# Fitting an antibody to an HTH cro/C1-type domain

The site on this HTH cro/C1-type domain-containing protein poses a mixed chemical problem. Its helices and loops place hydrophobic side chains alongside acidic ones, so a binder has to cover greasy surface while accommodating carboxylates that are costly to take out of water.

Target sequence: MTVLPNIHPGEILLEEFLEPMGISQNALARATDVPPRRINEIVLGKRGITADTAVRLAAALGTTERFWLGLQADYELEQAHRALGDLPSRIKRLAA

Starting antibody Fv: VH: EVQLVQSGAEVKKPGSSVKVSCKASGGTLIGYDISWVRQAPGQGLEWMGGISSFFGGINYAQKFQGRVTITADESTSTAYMELSSLRSEDTAVYYCARLGGGLDEVDIWGQGTLVTVSS VL: NFMLTQPHSVSESPGKTVTISCTRSSGKIYSRAVYWYQQRPGSAPTTVIYRADRRASGVPDRFSGSIDSSSNSASLTISGLKTEDEADYYCQSLDYRNQSWVFGGGTKLTVL

Folding the sequences together gives this model.
Amino acid sequence: MTVLPNIHPGEILLEEFLEPMGISQNALARATDVPPRRINEIVLGKRGITADTAVRLAAALGTTERFWLGLQADYELEQAHRALGDLPSRIKRLAA
Amino acid sequence: EVQLVQSGAEVKKPGSSVKVSCKASGGTLIGYDISWVRQAPGQGLEWMGGISSFFGGINYAQKFQGRVTITADESTSTAYMELSSLRSEDTAVYYCARLGGGLDEVDIWGQGTLVTVSS
Amino acid sequence: NFMLTQPHSVSESPGKTVTISCTRSSGKIYSRAVYWYQQRPGSAPTTVIYRADRRASGVPDRFSGSIDSSSNSASLTISGLKTEDEADYYCQSLDYRNQSWVFGGGTKLTVL
Repeated sequence: MTVLPNIHPGEILLEEFLEPMGISQNALARATDVPPRRINEIVLGKRGITADTAVRLAAALGTTERFWLGLQADYELEQAHRALGDLPSRIKRLAA
Repeated sequence: EVQLVQSGAEVKKPGSSVKVSCKASGGTLIGYDISWVRQAPGQGLEWMGGISSFFGGINYAQKFQGRVTITADESTSTAYMELSSLRSEDTAVYYCARLGGGLDEVDIWGQGTLVTVSS
Repeated sequence: NFMLTQPHSVSESPGKTVTISCTRSSGKIYSRAVYWYQQRPGSAPTTVIYRADRRASGVPDRFSGSIDSSSNSASLTISGLKTEDEADYYCQSLDYRNQSWVFGGGTKLTVL
């Protein structure tokens, strides 16, 4: 069974926002006042979305700030689950 | 076990409003995403809106924008959906769902609330 | 907005395998954003598959989910079909740009 790919927030930024809206990476970088490399690395999945970037993207693209942080959190949780395997199921819940 | 208990069936006249409640029993709604989905007789599921940490607050389907209001009362662990300016085509079963917060946490659906809009 | 297209109905004999498709009309189908719901007659929906291929708690392992990127579709597969599997099945995905859910039209599964 093939393991499904994890979805980096940059994939969503590129495919659901930039491409359908006709916005280049350079245009987004100018609008958000960040170096173009930051946008490019996010799109390529080499850089995560920080709170600073989330605020800038939300303003430029008309989303909430939490939308971008949520995508990042989902990505990181999936990475952690893949790395930990069945360990979480073996952790005993602490009694109250 | 956590259950979502919805308010009872209602018969409404066109032009009026309905407010459906969804209460967590044996658990909480605090910190969870909530979704409202309706189903007209013989039809499929239709998303109305919800409270989403992922989308950053309350979101409504464009079809219902301006007619639907979703709220929550944390002190009673109850979510509400109010639909105004009712029409006969709003006759449906209305469901609430509390979405799982983690990869292994299950979604919980309410039992549904039938709202009948007739003259 | 995009649509999710499912076959209107499928049928198969007990013990056999059935696959229900869910095709996204525009844009890419994302594996972590696909969910499957079962609704038996007269009952509320229940979640059977989340994030494309993860079974919800209590769902038998004969239910499985998958993604086919080349056809831009997700699939629900039910092996060892039982009469209790007779239900309506809905796929659902997230529309990230419009911050909304999109449901497929539903598939009626008949077990003959």

Each step makes one or more substitutions in the parent, meaning the best design so far. All structures and effects come from computation, and none has been measured by experiment. Numbering is sequential along each chain. Antibody residues are marked heavy-chain or light-chain, and unmarked residues belong to the target.

## CDR-L1 and the target's N-terminal loop

Step 1 makes light-chain Ser31→Asp, and predicted binding is weakened relative to the parent. The serine, in CDR-L1, rests against Leu4 and hydrogen-bonds to the backbone of Pro5. Aspartate keeps the Leu4 contact but loses the bond, plausibly because a carboxylate cannot donate a hydrogen as a hydroxyl does.

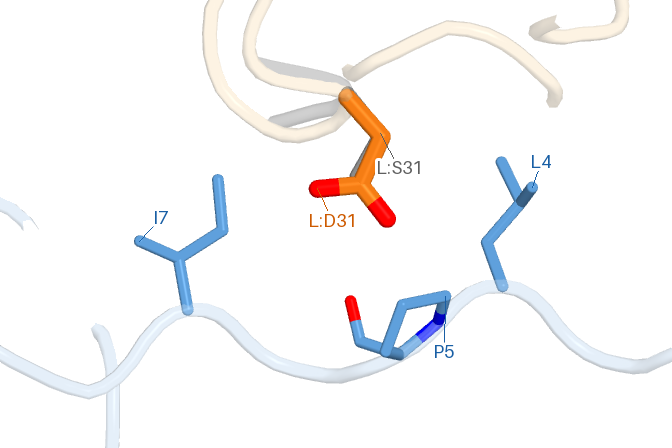
Light-chain Ser31→Asp is shown with the old side chain in gray, the new one in orange, and target Leu4, Pro5 and Ile7 in blue. Here and below, any dashes link polar atoms that lie close in one sampled model; a bond that most other predictions lack is treated as absent in the text.

## CDR-L3 and the hydrophobic patch

Step 2 builds the light-chain Tyr96→Gly variant, which is predicted to be a far weaker binder than the parent. This CDR-L3 tyrosine lies against Ile12, Phe67 and Leu71, a hydrophobic patch formed by separate helices. Glycine has no side chain to cover it, and the modelled complex has no reliable arrangement.

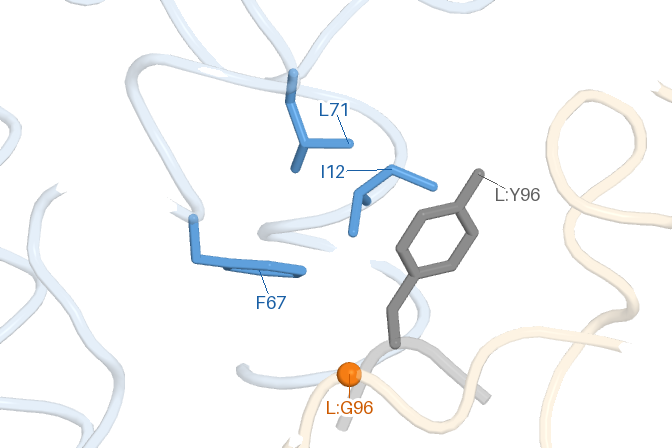
Light-chain Tyr96→Gly is shown with target Ile12, Phe67 and Leu71.

In step 3, light-chain Tyr96→Ser makes the predicted interaction far weaker than the parent's. Again the antibody cannot be placed with confidence. Serine has a hydroxyl but no ring, which suggests that the tyrosine's bulk and nonpolar surface are what matter.

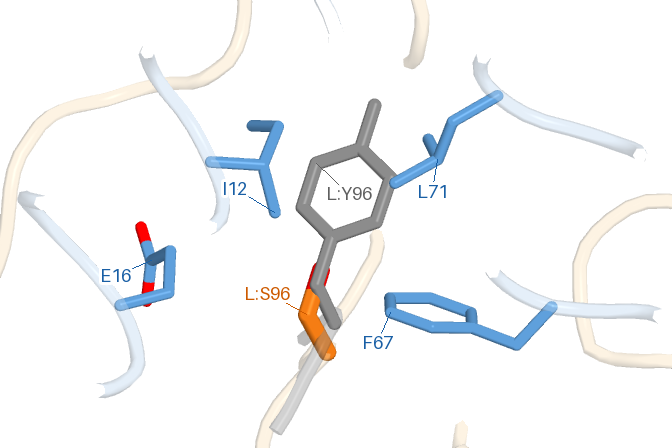
Light-chain Tyr96→Ser is shown with target Ile12, Glu16, Phe67 and Leu71.

## The light-chain loops along the helix from Phe67 to Arg82

Step 4 makes light-chain Arg32→Asn, and predicted binding improves, so this variant becomes the parent. Both side chains touch Ile7 from CDR-L1, but asparagine also hydrogen-bonds to Asp74. Light-chain Arg51 gains a salt bridge to Glu78 as well. A shorter, neutral residue may leave that arginine freer to approach the acidic helix.

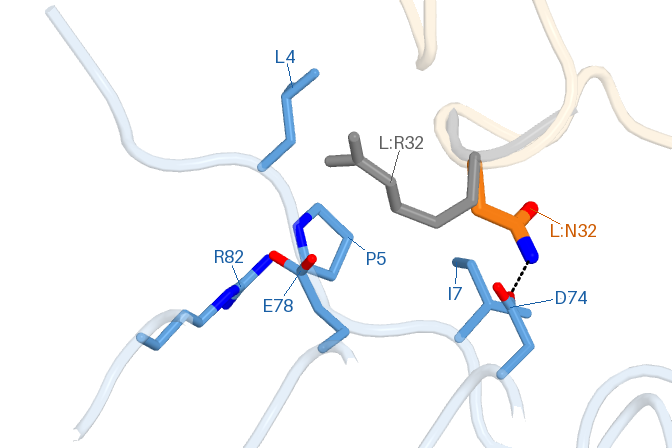
Light-chain Arg32→Asn is shown with target residues including Ile7, Asp74 and Glu78.

Step 5 builds light-chain Asp53→Leu/Tyr96→Trp from the new parent, giving a weaker predicted binder. The leucine, in CDR-L2, touches Leu4 as the aspartate did, while tryptophan covers the tyrosine's patch and also reaches Glu16. However, the links from light-chain Asn32 to Asp74 and from light-chain Arg51 to Glu78 disappear. The added bulk may shift the interface, though neither substitution can be blamed alone.

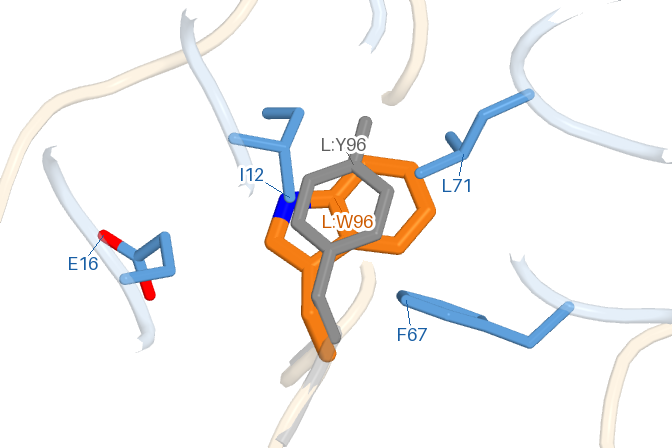
Light-chain Tyr96→Trp is shown with target Ile12, Glu16, Phe67 and Leu71.

In step 6, light-chain Asn32→Leu leaves the computed interaction about as strong as the parent's, and asparagine stays. Leucine gives up the Asp74 hydrogen bond and rests against Leu4 and Glu78 as well as Ile7. Salt bridges from light-chain Lys28 to Glu15 and from light-chain Arg51 to Asp74 are lost. Packing may offset these polar losses, and the gain in step 4 may owe more to removing arginine than to any one bond.

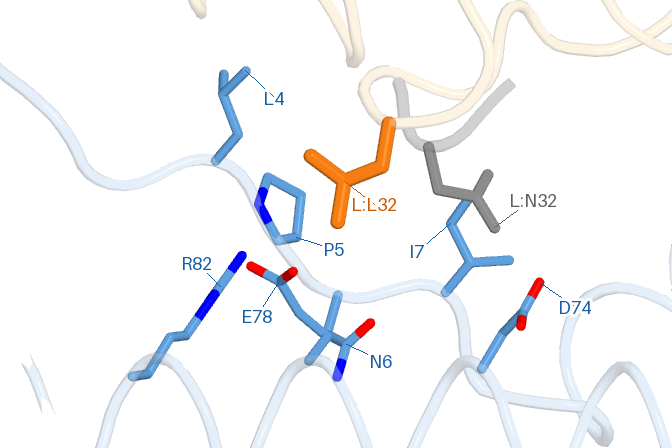
Light-chain Asn32→Leu is shown with target residues including Leu4, Ile7, Asp74 and Glu78.

Step 7 makes light-chain Arg54→Gln, and predicted binding falls below the parent's. This CDR-L2 arginine forms a salt bridge with Glu78 but also sits near the positive Arg82. Glutamine makes no lasting contact. Light-chain Asn32 and Arg51 also release Asp74, and heavy-chain Leu103 leaves His81. The bridge seems to be worth more than relief from the nearby like charge.

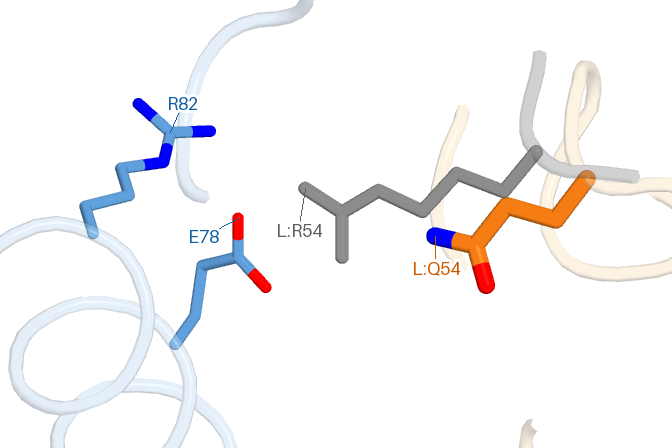
Light-chain Arg54→Gln is shown with target Glu78 and Arg82.

Step 8 builds the light-chain Tyr96→Pro variant, which is expected to bind far more weakly than the parent. No dependable binding geometry emerges. Although proline is nonpolar, its small ring folds back onto the backbone, so it probably cannot span Ile12, Phe67 and Leu71. It may also distort the loop.

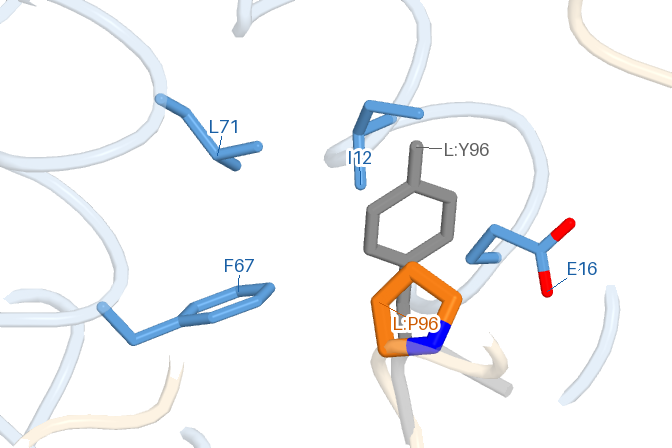
Light-chain Tyr96→Pro is shown with target Ile12, Glu16, Phe67 and Leu71.

## CDR-H2 beside Arg66 and Phe67

In step 9, heavy-chain Phe55→Ser makes the predicted interaction neither clearly stronger nor weaker, and the parent is kept. The phenylalanine lies against Phe67, whereas serine touches Arg66. Neighbouring heavy-chain Phe54 picks up contacts with Arg66 and Leu69, so the loop may compensate for the missing ring by settling differently.

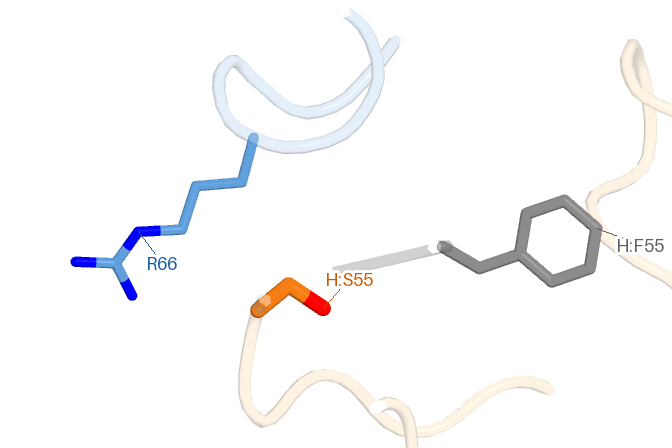
Heavy-chain Phe55→Ser is shown with target Arg66, the old binder laid onto the new pose.

## The light chain and the target's glutamates

Step 10 makes light-chain Lys28→Arg, and predicted binding improves, so the substitution is carried forward. Both residues form salt bridges from CDR-L1 to Glu11 and Glu15, and the only other change is that light-chain Tyr30 stops touching Glu11. The contacts alone do not explain the gain. Arginine's broad guanidinium group may simply span two carboxylates with better geometry.

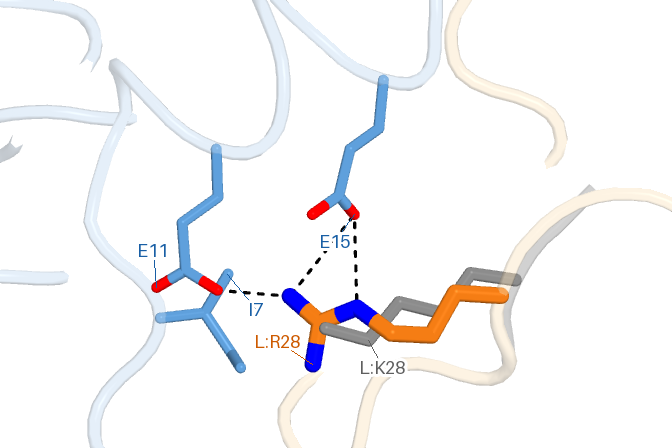
Light-chain Lys28→Arg is shown with target Ile7, Glu11 and Glu15.

Step 11 builds light-chain Tyr96→Asn from this parent, and it is the weaker predicted binder. Asparagine still touches Ile12 and Phe67 but misses Leu71. It hydrogen-bonds to Glu16, while light-chain Tyr30 loses its own bond to that residue. The variant thus appears to trade one hydrogen bond for another while giving up hydrophobic coverage.

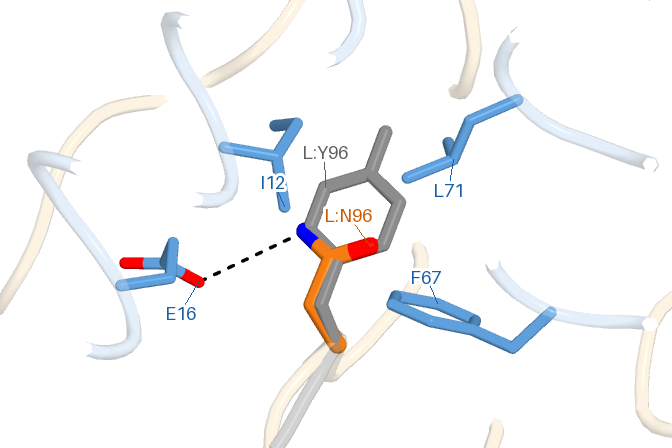
Light-chain Tyr96→Asn is shown with target Ile12, Glu16, Phe67 and Leu71.

In step 12, light-chain Arg54→His makes the modelled interaction weaker than the parent's. Histidine, shorter and mostly uncharged at neutral pH, only grazes Glu78, where arginine forms a salt bridge. Taken with the glutamine result, this suggests that the position needs a long, positively charged side chain.

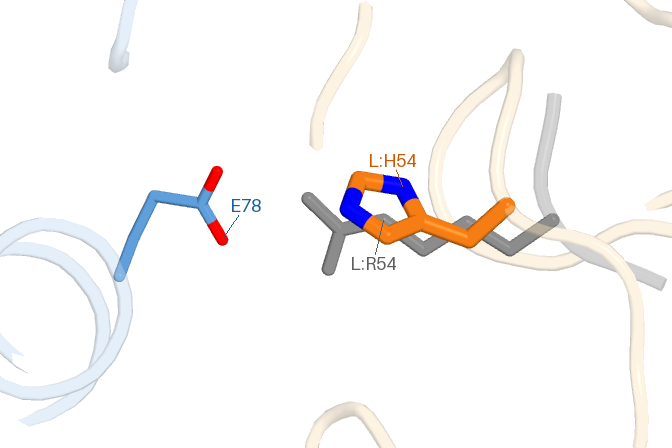
Light-chain Arg54→His is shown with target Glu78.

Step 13 makes light-chain Tyr30→Arg, and predicted binding is weakened relative to the parent. This CDR-L1 tyrosine lies against Ile7, Ile12 and Glu16 and hydrogen-bonds to Glu15 and Glu16. Arginine forms salt bridges with Glu11, Glu15 and Glu16 but loses Ile7, and light-chain Ser31 loses its bond to Pro5. Light-chain Arg24 and Arg28 already pair with those glutamates, so more charge probably adds too little to repay the loss of the ring.

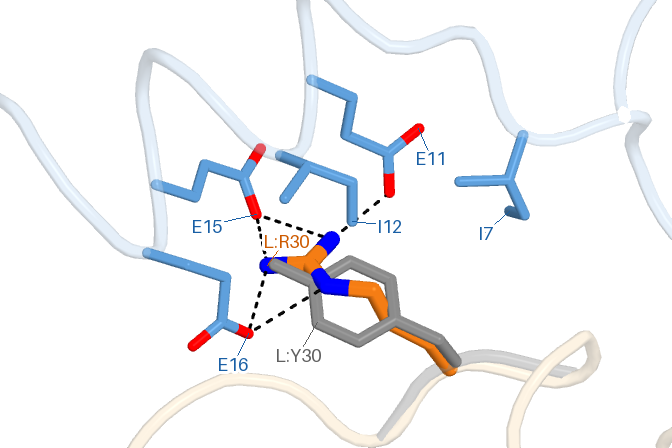
Light-chain Tyr30→Arg is shown with target Ile7, Glu11, Ile12, Glu15 and Glu16.

Step 14 builds the light-chain Arg97→Asn variant, which is computed to be a weaker binder than the parent. The CDR-L3 arginine lies along Glu16 and Phe17 without forming a salt bridge. Asparagine replaces this packing with a hydrogen bond to the Glu16 backbone. Here arginine seems useful for its length and surface.

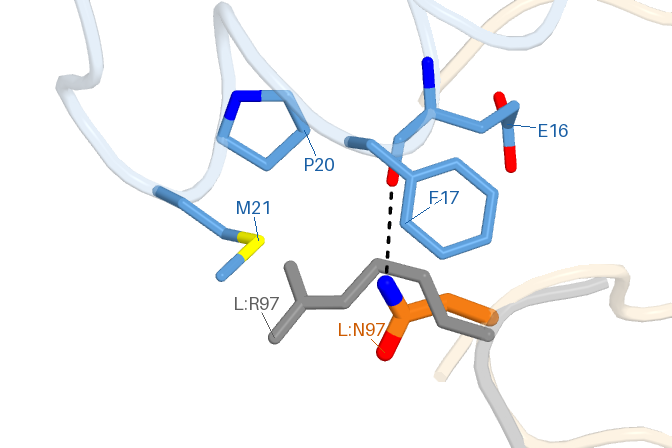
Light-chain Arg97→Asn is shown with target Glu16, Phe17, Pro20 and Met21.

## CDR-L1 with CDR-H2 and CDR-L2

In step 15, light-chain Arg28→His/Ser31→Asn makes the predicted interaction weaker than the parent's. Histidine touches and hydrogen-bonds to Glu15 but forms neither of the arginine's salt bridges. Asparagine preserves the serine's contacts with Leu4 and Pro5 and adds Ile7. The lost charge is the likelier cause, although the substitutions are not tested separately.

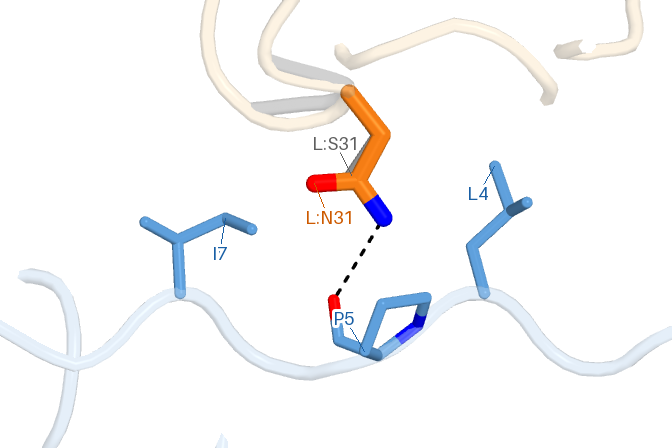
Light-chain Ser31→Asn is shown with target Leu4, Pro5 and Ile7.

Step 16 makes heavy-chain Phe54→Val/light-chain Arg28→Asn, and predicted binding drops relative to the parent. The CDR-H2 phenylalanine covers Phe67, Gly70 and Leu71, whereas valine merely brushes that helix. Asparagine offers a hydrogen bond to Glu15 in place of the bridges to Glu11 and Glu15. Either loss, or both, could account for the result.

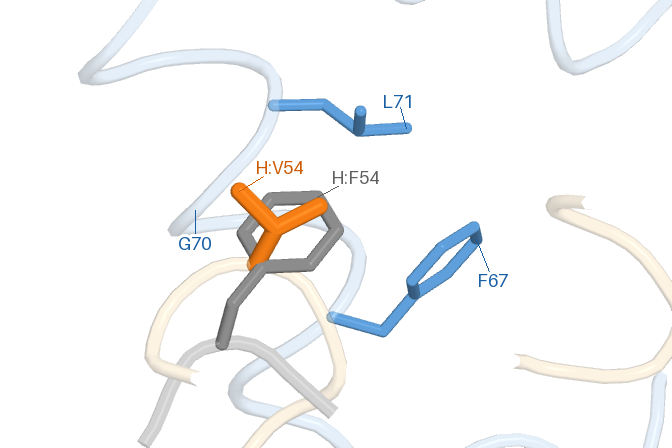
Heavy-chain Phe54→Val is shown with target Phe67, Gly70 and Leu71.

Step 17 builds light-chain Ser31→Pro/Asp53→Phe from the parent, giving a far weaker predicted binder. Both new residues still touch Leu4, and proline adds Ile7, but the hydrogen bond to Pro5 is gone. That alone may not explain so large a drop. Proline could strain CDR-L1 or phenylalanine could crowd the target's loop, and this pair cannot distinguish the two.

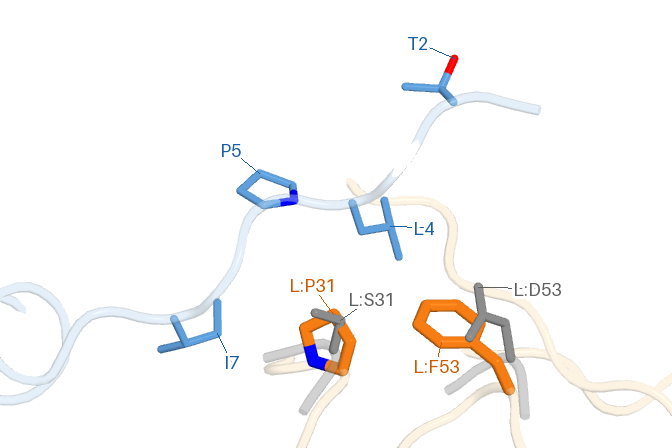
Light-chain Ser31→Pro/Asp53→Phe is shown with target Thr2, Leu4, Pro5 and Ile7.

## CDR-H1 and CDR-H3

In step 18, heavy-chain Ile30→Ser/Asp104→Arg makes the predicted interaction stronger than the parent's, and both substitutions are kept. In CDR-H1, neither isoleucine nor serine makes a persistent target contact. In CDR-H3, the aspartate has no steady partner either, but arginine forms a salt bridge with Asp74.

CDR-H2 also rearranges. Heavy-chain Phe54 exchanges Phe67 and Leu71 for Asp74, while heavy-chain Phe55 gains contact with Gly70 and a backbone-to-backbone hydrogen bond with Phe67. Reversing a charge near an acidic helix is the likeliest source of the gain, but no variant isolates it.

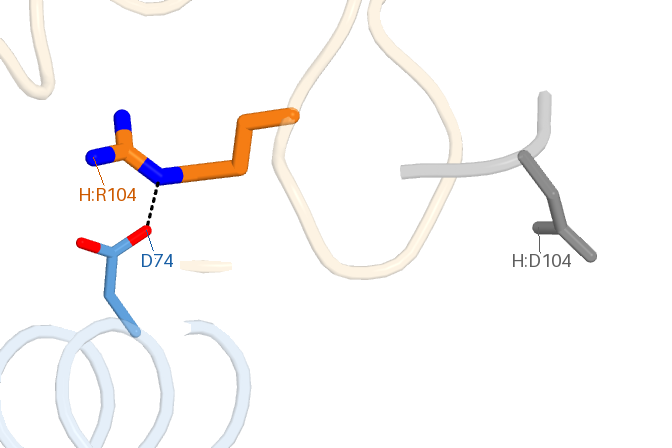
Heavy-chain Asp104→Arg is shown with target Asp74, the old binder laid onto the new pose.

## The whole interface

The best design of the series combines light-chain Lys28→Arg/Arg32→Asn with heavy-chain Ile30→Ser/Asp104→Arg. Its predicted binding ranks far above that of the starting antibody, and its interface is modelled with confidence.

Final sequences: VH: EVQLVQSGAEVKKPGSSVKVSCKASGGTLSGYDISWVRQAPGQGLEWMGGISSFFGGINYAQKFQGRVTITADESTSTAYMELSSLRSEDTAVYYCARLGGGLREVDIWGQGTLVTVSS VL: NFMLTQPHSVSESPGKTVTISCTRSSGRIYSNAVYWYQQRPGSAPTTVIYRADRRASGVPDRFSGSIDSSSNSASLTISGLKTEDEADYYCQSLDYRNQSWVFGGGTKLTVL

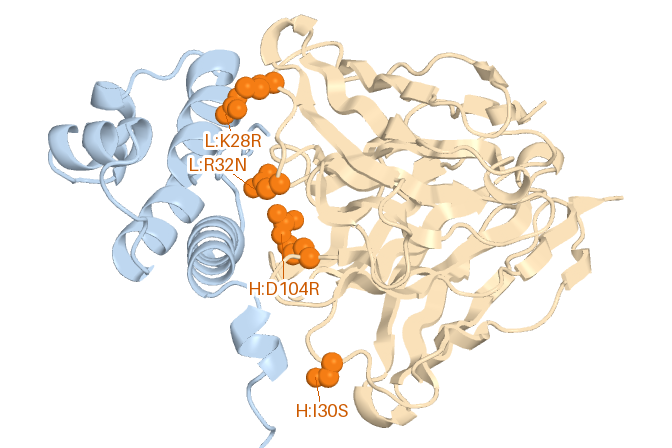
The final complex is shown with the target in pale blue, the binder in pale orange, and the side chains that differ from the start as orange spheres.

The predictions favor aromatic rings on the target's hydrophobic surface. Light-chain Tyr96 covers Ile12, Phe67 and Leu71, and no variant that replaces it does as well. Light-chain Tyr30 suits the boundary between the isoleucines and glutamates, where it can both pack and hydrogen-bond. Heavy-chain Phe54 and Phe55 add packing, although the latter tolerates serine in the parent where it is tested.

Around these rings, the predictions favor long, positive side chains that reach carboxylates: light-chain Arg28 for Glu11 and Glu15, light-chain Arg54 for Glu78, and probably heavy-chain Arg104 for Asp74. Light-chain Arg24 and Arg51 form further salt bridges whose value is untested, and light-chain Arg97 supplies a long side chain against Phe17. Near the target's N-terminal loop, the preference is for a small hydrogen-bond donor at light-chain position 31, and for asparagine or leucine over arginine at light-chain position 32.

The predictions argue against small residues or proline at light-chain position 96, against shorter, neutral residues at light-chain position 54 and probably 28, and against losing the hydrogen bond to Pro5. They also argue against giving up the ring of light-chain Tyr30 for extra salt bridges, however acidic the site looks.